Fitting a nanobody to a MoaD/ThiS family protein

A leucine on a loop of the target, a MoaD/ThiS family protein from a Nitrospinota bacterium, lies where the CDR2 and CDR3 loops of our starting nanobody meet. Every structure and every effect on binding described here is a computational prediction, not a measurement.

The target sequence: MRIILLPKGEEQEFSGRRRVAEVLKALDILPETVLVVKDNTLVTADEMVEADAVLRIIPVISGGHSGEMYQVS

The starting nanobody: QVQLQESGGGLVQPGGSLRLSCAASGFTVNSYAMGWFRQAPGKEREFVAASIEIYNVTNYADSVKGRFTISTDNAKNTVYLQMNSLNSGDTAVYYCAATRPHRVRGHDPSNFAYWGQGTQVTVSS

The two are predicted to dock like this:
């Protein structure tokens, strides 16, 4: 499977069918910090993806403490 | 303040089409996760469709794939649900919903922070 790390578009490859959580762990990515998109469809960390999948990993802007604090008004 | 207002519901014959609208204020629809949900009498509210425009993301429930299309008009700050090939199983109150993208972990109703009042869709002969 191909993994596209946005915004820079760096690519990684993984072999075989994998759970999204396993892919994120291998990349040292916390699941709560990204959206994972397969074929323009949001997928969750517990979903299985096939060996031919193309995943876009999109960092979400969750401000450290300041962004989250101001958003909880 | 965030507000969502649905419109376009009504009575339609089986095989017919309707387009639902969701006018939004207090935020820009293209940067939020926008969703459509529905609730039939005696059933739990269920996911229908969602999108995140700036990421070119769309999701559909299996029961509506190929028949329903979510879309956005950014100039009007409005989200649509085009419903084609309607059948009696589509009869429900349809709700527009919104949340910030970082809060989406799936399309469960509990992940959405803002809700419209709902619009009734009735499919009958």
């Amino acid at each position: 499977m191909r993994i596209i790390l946005l915004p820079k578009g760096e690519e990684q490859e993984f072999s075989g069918r994998r759970r999204v959580a396993e892919v994120l762990k291998a990349l040292d990515i916390l699941p709560e910090t990204v959206l994972v998109v397969k074929d323009n469809t949001l997928v969750t960390a517990d979903e299985m993806v096939e060996a031919d999948a193309v995943l876009r990993i999109i960092p979400v802007i969750s401000g450290g403490h300041s962004g989250e604090m101001y958003q909880v008004s | 303040q965030v507000q969502l207002q649905e419109s376009g519901g009504g009575l339609v014959q089986p095989g017919g089409s309707l387009r639902l609208s969701c006018a939004a204020s207090g935020f820009t629809v293209n940067s939020y996760a926008m969703g459509w949900f529905r609730q039939a009498p005696g059933k739990e509210r269920e996911f229908v469709a969602a999108s995140i425009e700036i990421y070119n993301v769309t999701n559909y429930a299996d029961s509506v794939k190929g028949r329903f299309t979510i879309s956005t008009d950014n100039a009007k700050n409005t989200v649509y649900l085009q419903m084609n090939s309607l059948n009696s199983g589509d009869t429900a109150v349809y709700y527009c919903a919104a949340t910030r993208p970082h809060r989406v972990r799936g399309h469960d109703p509990s992940n959405f922070a803002y809700w419209g009042q709902g619009t009734q869709v009735t499919v009958s002969s």

That leucine is Leu42. The binder's CDR2 runs along target Asn40, Thr41 and Leu42 and reaches the strand residues Leu35, Val37, Arg56 and Ile58, while CDR3 meets target Glu32, Leu42 and Val60. All mutations are made in the binder, each time on the best design so far, called the parent sequence.

What happens with Thr58Ser and Arg100Ser? Thr58 in CDR2 hydrogen-bonds through its backbone to target Asn40 and Thr41, while Arg100 in CDR3 has no lasting contact. Predicted affinity falls, and the parent sequence stays. The design has no reliable placement on the target. Serine can make the same backbone bonds, but threonine may better support an extended backbone, or losing the arginine may matter.

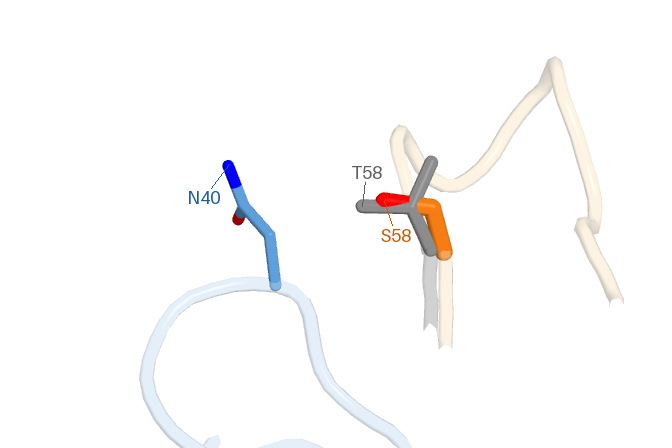
Thr58Ser beside target Asn40, with the old side chain gray, the new one orange and the target blue. Throughout, dashed lines are the polar contacts of just the one model drawn; some don't hold up in repeat predictions, and the text doesn't count them.

How do Val57Gln and His107Tyr fare? Val57 in CDR2 rests against target Val37, Thr41 and Leu42, and His107 in CDR3 also leans on Leu42. The pair is predicted to be strongly deleterious and is dropped. Its contacts are uncertain, but a longer, polar glutamine plausibly suits this largely hydrophobic patch poorly, and tyrosine may add crowding.

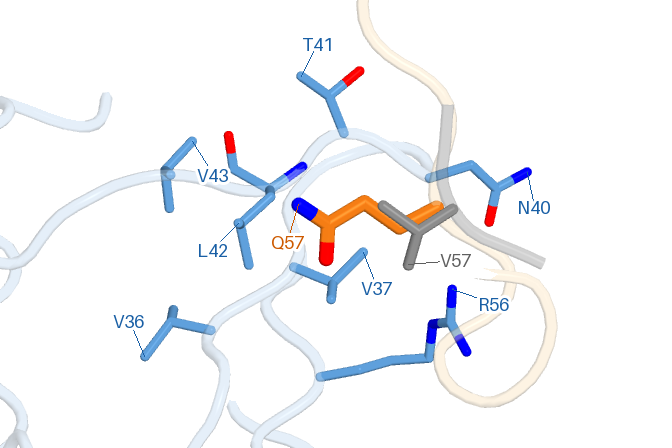
Val57Gln laid onto the parent pose, near target Val37, Thr41 and Leu42.

What about Asn59Phe with Pro101Ile? Asn59 in CDR2 lies against target Thr41 and Leu42 and hydrogen-bonds to the Leu42 backbone; Pro101 in CDR3 grazes target Leu35. This is a far poorer predicted binder, so neither mutation is kept. No dependable complex emerges. Phenylalanine cannot supply the amide's hydrogen bond, and removing proline may also loosen CDR3.

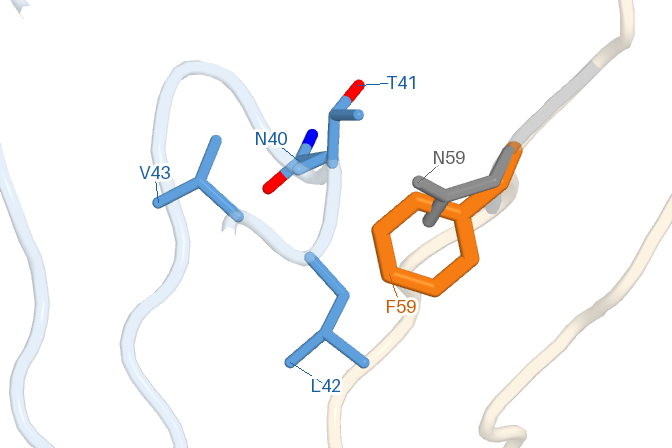
Asn59Phe laid onto the parent pose, near target Thr41 and Leu42.

What does Pro101Phe do alone, replacing the proline that skims target Leu35? It is predicted to be deleterious, and proline stays. Where the aromatic ring would sit is unclear. Proline's restraint on the loop may be worth more than extra hydrophobic surface.

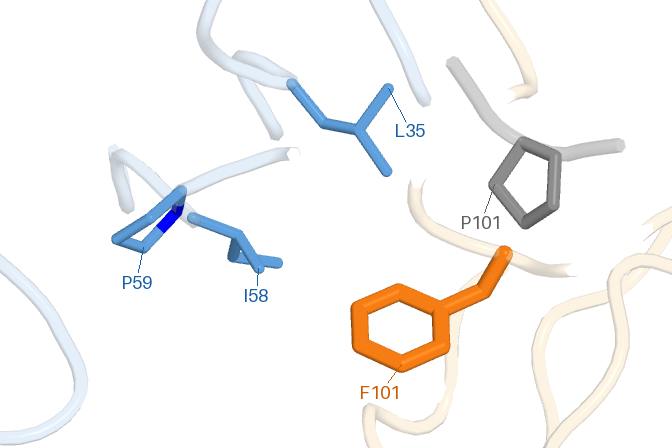
Pro101Phe with target Leu35, Ile58 and Pro59.

How does the interface take Ile52Thr and Val104Ile? Ile52 in CDR2 just reaches target Leu35, and Val104 in CDR3 sits against target Leu42. Predicted affinity falls sharply, leaving the parent sequence in place. With no trustworthy arrangement to inspect, we can only suggest that the added carbon crowds Leu42 or that threonine gives CDR2 less support.

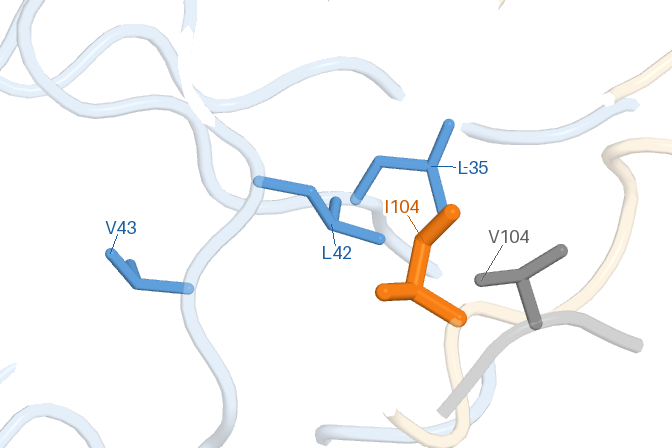
Val104Ile laid onto the parent pose, near target Leu35 and Leu42.

What if Asn59Ser alone replaces the asparagine that touches target Thr41 and bonds to the Leu42 backbone? The design is a much poorer predicted binder and is set aside. Its contacts are unresolved, but this time the loss belongs to one position. Since a small polar residue does not substitute, the reach and geometry of the amide probably matter.

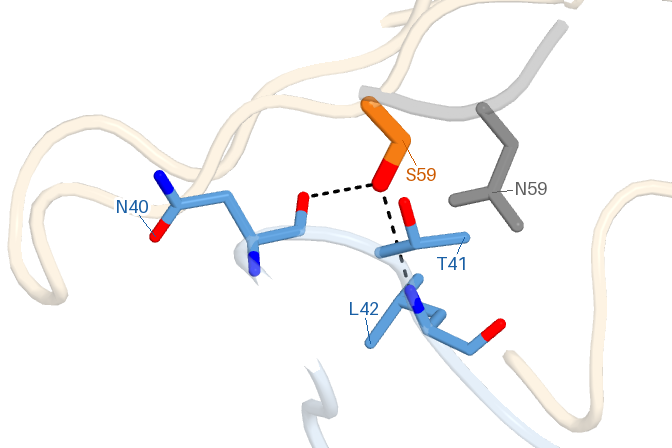
Asn59Ser with target Asn40, Thr41 and Leu42.

What follows from His102Ser, at a CDR3 position resting on target Val60? Predicted affinity rises, and this design becomes the parent sequence. Serine still meets Val60, and the nanobody shifts on the target. A smaller side chain may let the loop settle more comfortably.

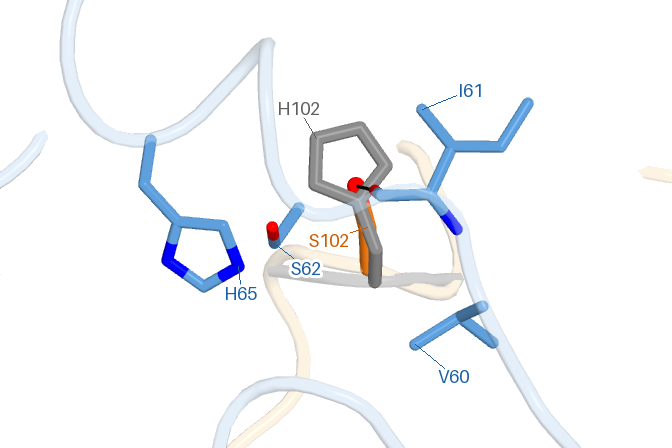
His102Ser near target Val60, Ile61 and Ser62, with the old binder laid onto the new pose.

How do Ser102Val and Arg103Tyr compare? Ser102 contacts target Val60, and its neighbor Arg103 brushes target Gly67. Together they are predicted to be highly deleterious, and both are discarded. The binding mode is uncertain. Branched valine may fit badly where serine sits, though the exchange of a charge for an aromatic ring could equally be responsible.

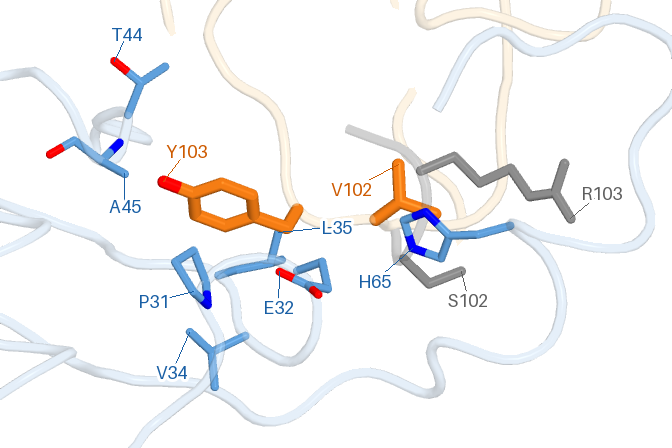
Ser102Val and Arg103Tyr laid onto the parent pose, near target Glu32, Leu35 and His65.

What would you expect of Ser102Asp with Arg105Ile? In CDR3, Ser102 adjoins target Val60 and Arg105 lies along target Glu32. Predicted affinity drops steeply, and the parent sequence stands. The new contacts cannot be assigned, but chemistry suggests two costs: a carboxylate beside hydrophobic Val60, and the loss of a positive partner for Glu32.

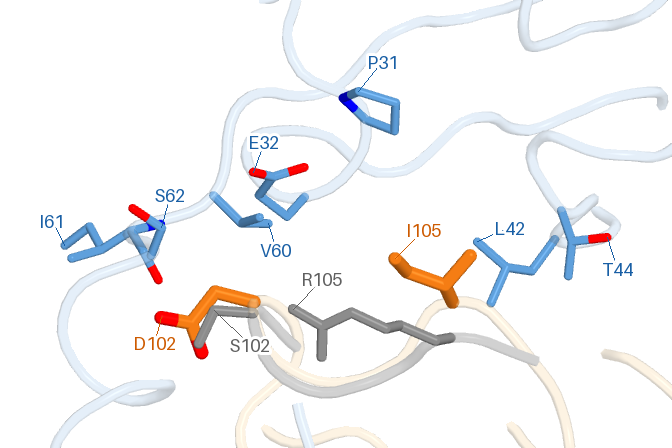
Ser102Asp and Arg105Ile laid onto the parent pose, near target Glu32 and Val60.

Does Pro109Glu matter, at a CDR3 position with no persistent target contact? It is predicted to be neutral and is not adopted. The nanobody moves, but the glutamate finds no steady partner either, which fits a position outside the interface.

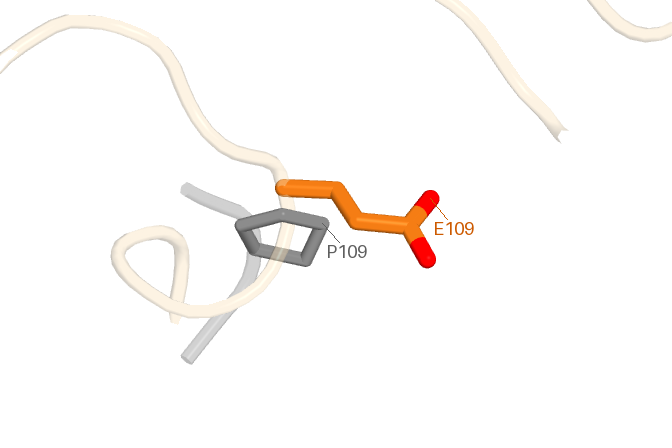
Pro109Glu, with no target residue close enough to be drawn.

What comes of Ile52Thr with Val57Lys? Ile52 lightly touches target Leu35, while Val57 nestles against target Val37 and Leu42. The result is a far poorer predicted binder, which is dropped. It cannot be placed reliably. Burying a lysine against hydrocarbon side chains is a likely cost, although Ile52Thr, now present in two heavy losses, may contribute.

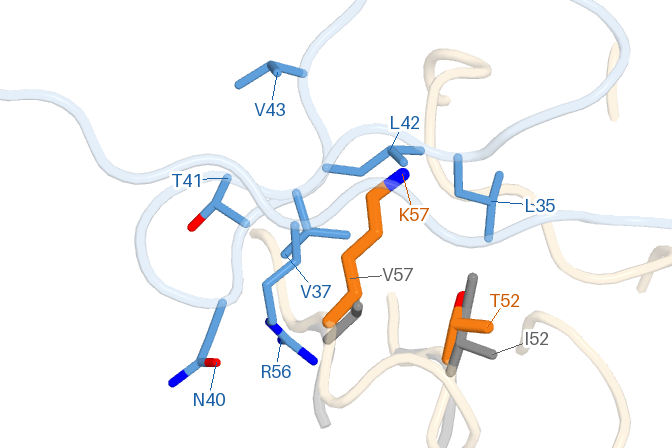
Ile52Thr and Val57Lys laid onto the parent pose, near target Leu35, Val37 and Leu42.

How does the site respond to Thr58Leu and Ser102Leu? Thr58 pairs backbone to backbone with target Asn40, and Ser102 meets target Val60. Predicted affinity falls a long way, so neither leucine stays. No clear structure shows why. Leucine may be too bulky at position 102, or less suited than threonine to holding the backbone at 58.

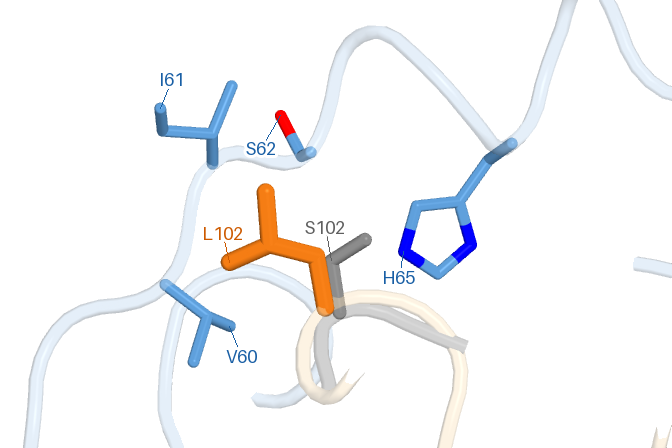
Ser102Leu laid onto the parent pose, near target Val60, Ile61 and His65.

And Asn59Pro with Ser102Gln? Asn59 contacts target Thr41 and bonds to the Leu42 backbone, while Ser102 sits on target Val60. The combination is predicted to be severely deleterious and is rejected. The geometry is again in doubt. Proline removes the amide and may distort CDR2, and glutamine returns bulk to a position that seems to prefer little.

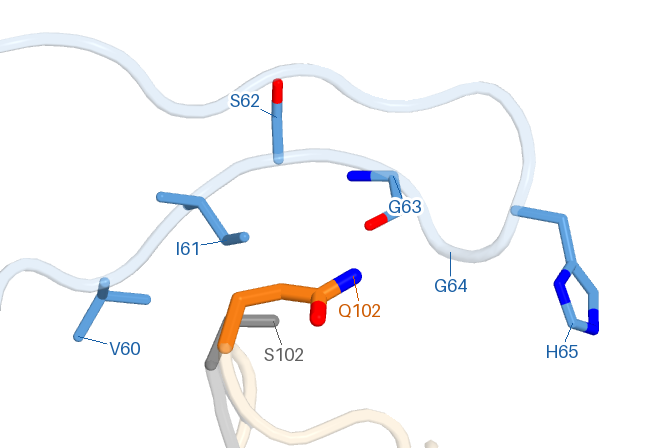
Ser102Gln with target Val60, Ile61, Ser62 and His65.

Where do Tyr55Pro and Gly106Asp lead? Tyr55 in CDR2 covers target Leu35 and Ile58 and makes a backbone hydrogen bond to target Arg56; Gly106 in CDR3 skirts target Leu42 and Thr44. Predicted affinity plunges, and the parent sequence is retained. New contacts cannot be read with confidence. Proline lacks both the aromatic ring and a backbone NH, which probably hurts, and aspartate may not fit where glycine does.

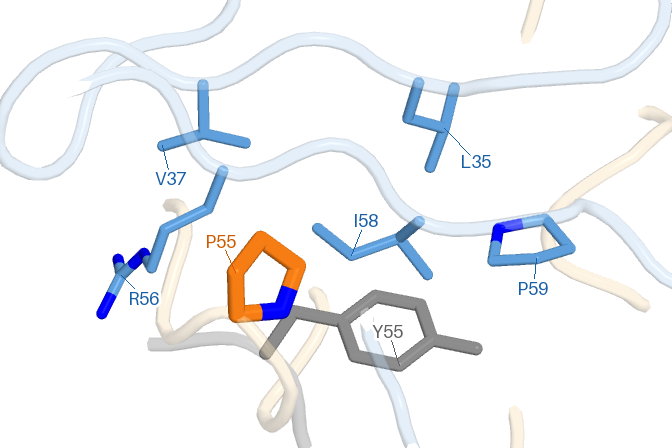
Tyr55Pro with target Leu35, Arg56 and Ile58.

What is the effect of Glu53Asp and His107Phe? Glu53 in CDR2 has no regular partner on the target, and His107 leans on target Leu42. This is a better predicted binder, and both mutations enter the parent sequence. Phe107 keeps the Leu42 contact and Asp53 remains unengaged, while the nanobody repositions and its Val104 leaves Leu42. A nonpolar ring plausibly suits leucine better than histidine does, though neither mutation is tested alone. The earlier tyrosine here came with Val57Gln, so that loss does not rule out a large ring.

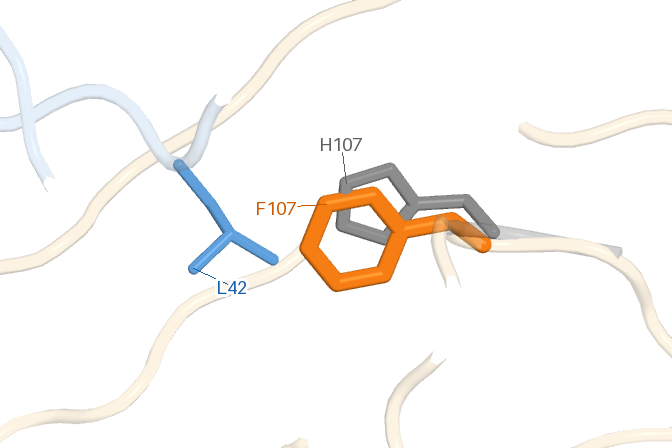
His107Phe beside target Leu42, with the old binder laid onto the new pose.

What do Ser31Thr in CDR1 and Asn111Glu in CDR3 do, where neither original residue holds a target contact? They are predicted to be beneficial, and both are carried forward. Neither new side chain engages the target steadily, but binder Thr58 regains a backbone hydrogen bond to target Thr41. The effect may be indirect, since contacts at the mutated positions do not explain it.

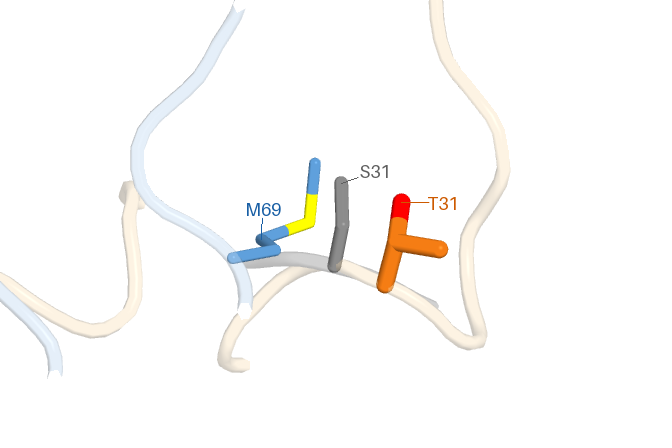
Ser31Thr with target Met69.

How about Asp108Arg with Pro109Glu, replacing CDR3 neighbors that lack stable target contacts? Predicted affinity rises, making this the parent sequence. Arg108 just brushes target Thr44, Glu109 stays unengaged, and binder Val104 now rests on target Leu35. Because Pro109Glu was neutral in an earlier parent sequence, the arginine or the combination may be adjusting the loop.

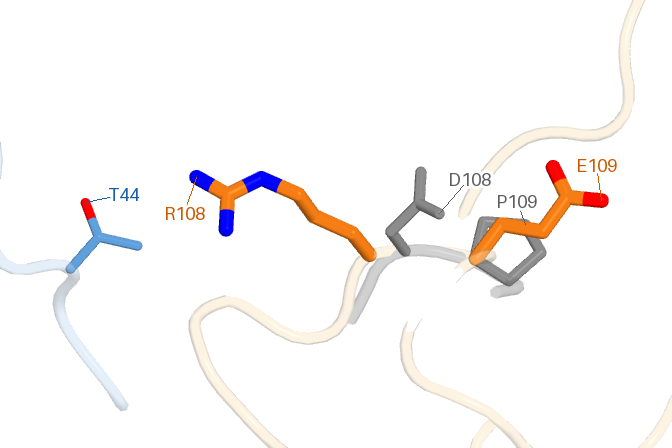
Asp108Arg and Pro109Glu with target Thr44.

What changes with Thr31Pro and Arg105Asn? Thr31 has no consistent contact, whereas Arg105 lies against target Glu32. The design is a poorer predicted binder and is not kept. In its shifted pose, Pro31 remains unengaged and Asn105 only grazes target Thr44. Losing the long, positive side chain beside Glu32 is a plausible cause, though proline could also disturb CDR1.

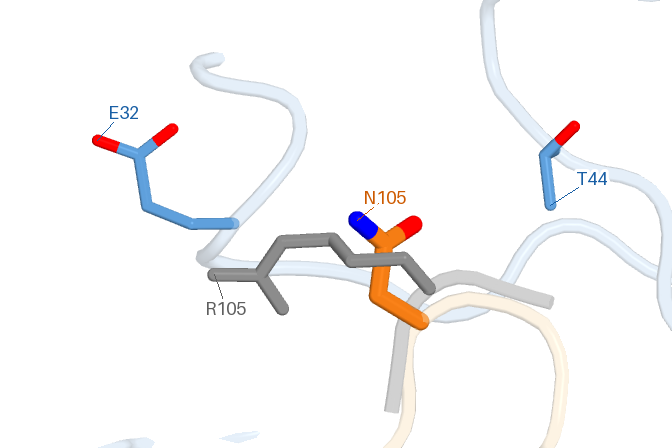
Arg105Asn with target Glu32 and Thr44.

What does Thr31Val do alone, given that this threonine has no steady hold on the target? Predicted affinity is essentially unchanged, and threonine stays. Valine makes no lasting contact either, suggesting that the hydroxyl contributes little.

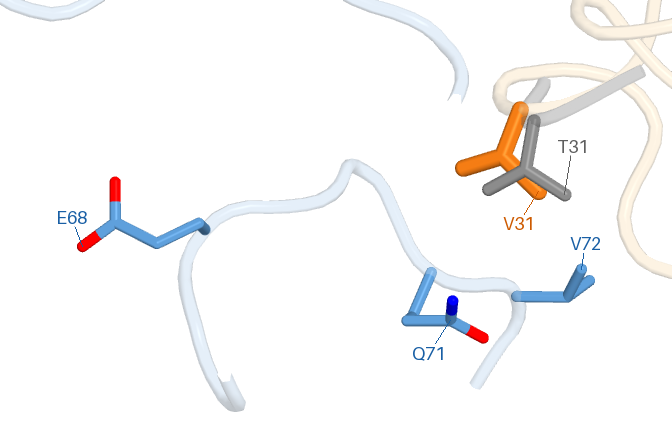
Thr31Val with target Glu68, Gln71 and Val72.

The best design overall carries Ser31Thr, Glu53Asp, His102Ser, His107Phe, Asp108Arg, Pro109Glu and Asn111Glu. It is a far better predicted binder than the starting nanobody, and its interface is modelled with confidence.

Its sequence: QVQLQESGGGLVQPGGSLRLSCAASGFTVNTYAMGWFRQAPGKEREFVAASIDIYNVTNYADSVKGRFTISTDNAKNTVYLQMNSLNSGDTAVYYCAATRPSRVRGFRESEFAYWGQGTQVTVSS

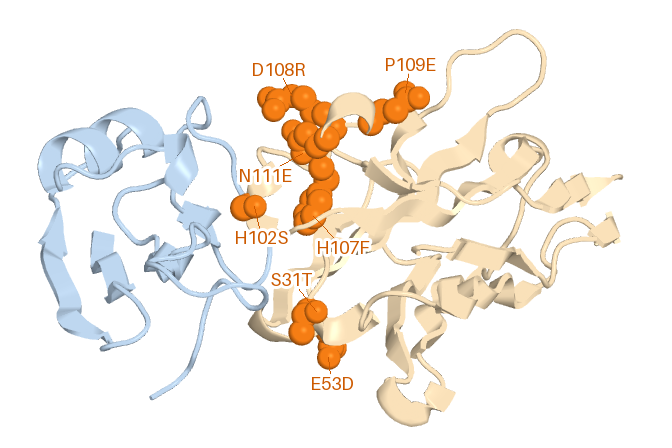
The whole final complex, with the target pale blue, the binder pale orange and the side chains that differ from the start as orange spheres.

The predictions favor leaving the contacting stretch of CDR2 intact. In the final model, aromatic Tyr55 lies against target Leu35, Ile58 and Tyr70, with hydrogen bonds to target Arg56 and the Tyr70 backbone. Binder Asn56 bonds to target Asn40, whose backbone pairs with that of binder Thr58. Small, hydrophobic Val57 fits against target Val37 and Leu42, and Asn59 bonds to the Leu42 backbone. The case for Asn59 is the firmest, since a lone mutation there causes a large predicted loss.

In CDR3, the predictions favor proline at 101, a small serine at 102 by target Val60, valine at 104 by target Leu35, arginine at 105 by target Glu32, and a nonpolar ring at 107 on target Leu42. Binder positions 31 and 109 tolerate some variation. Though much of the evidence comes from paired mutations, the predictions argue against polar or charged residues at 57, bulk or charge at 102, loss of the arginine at 105, and proline in the contacting stretch of CDR2.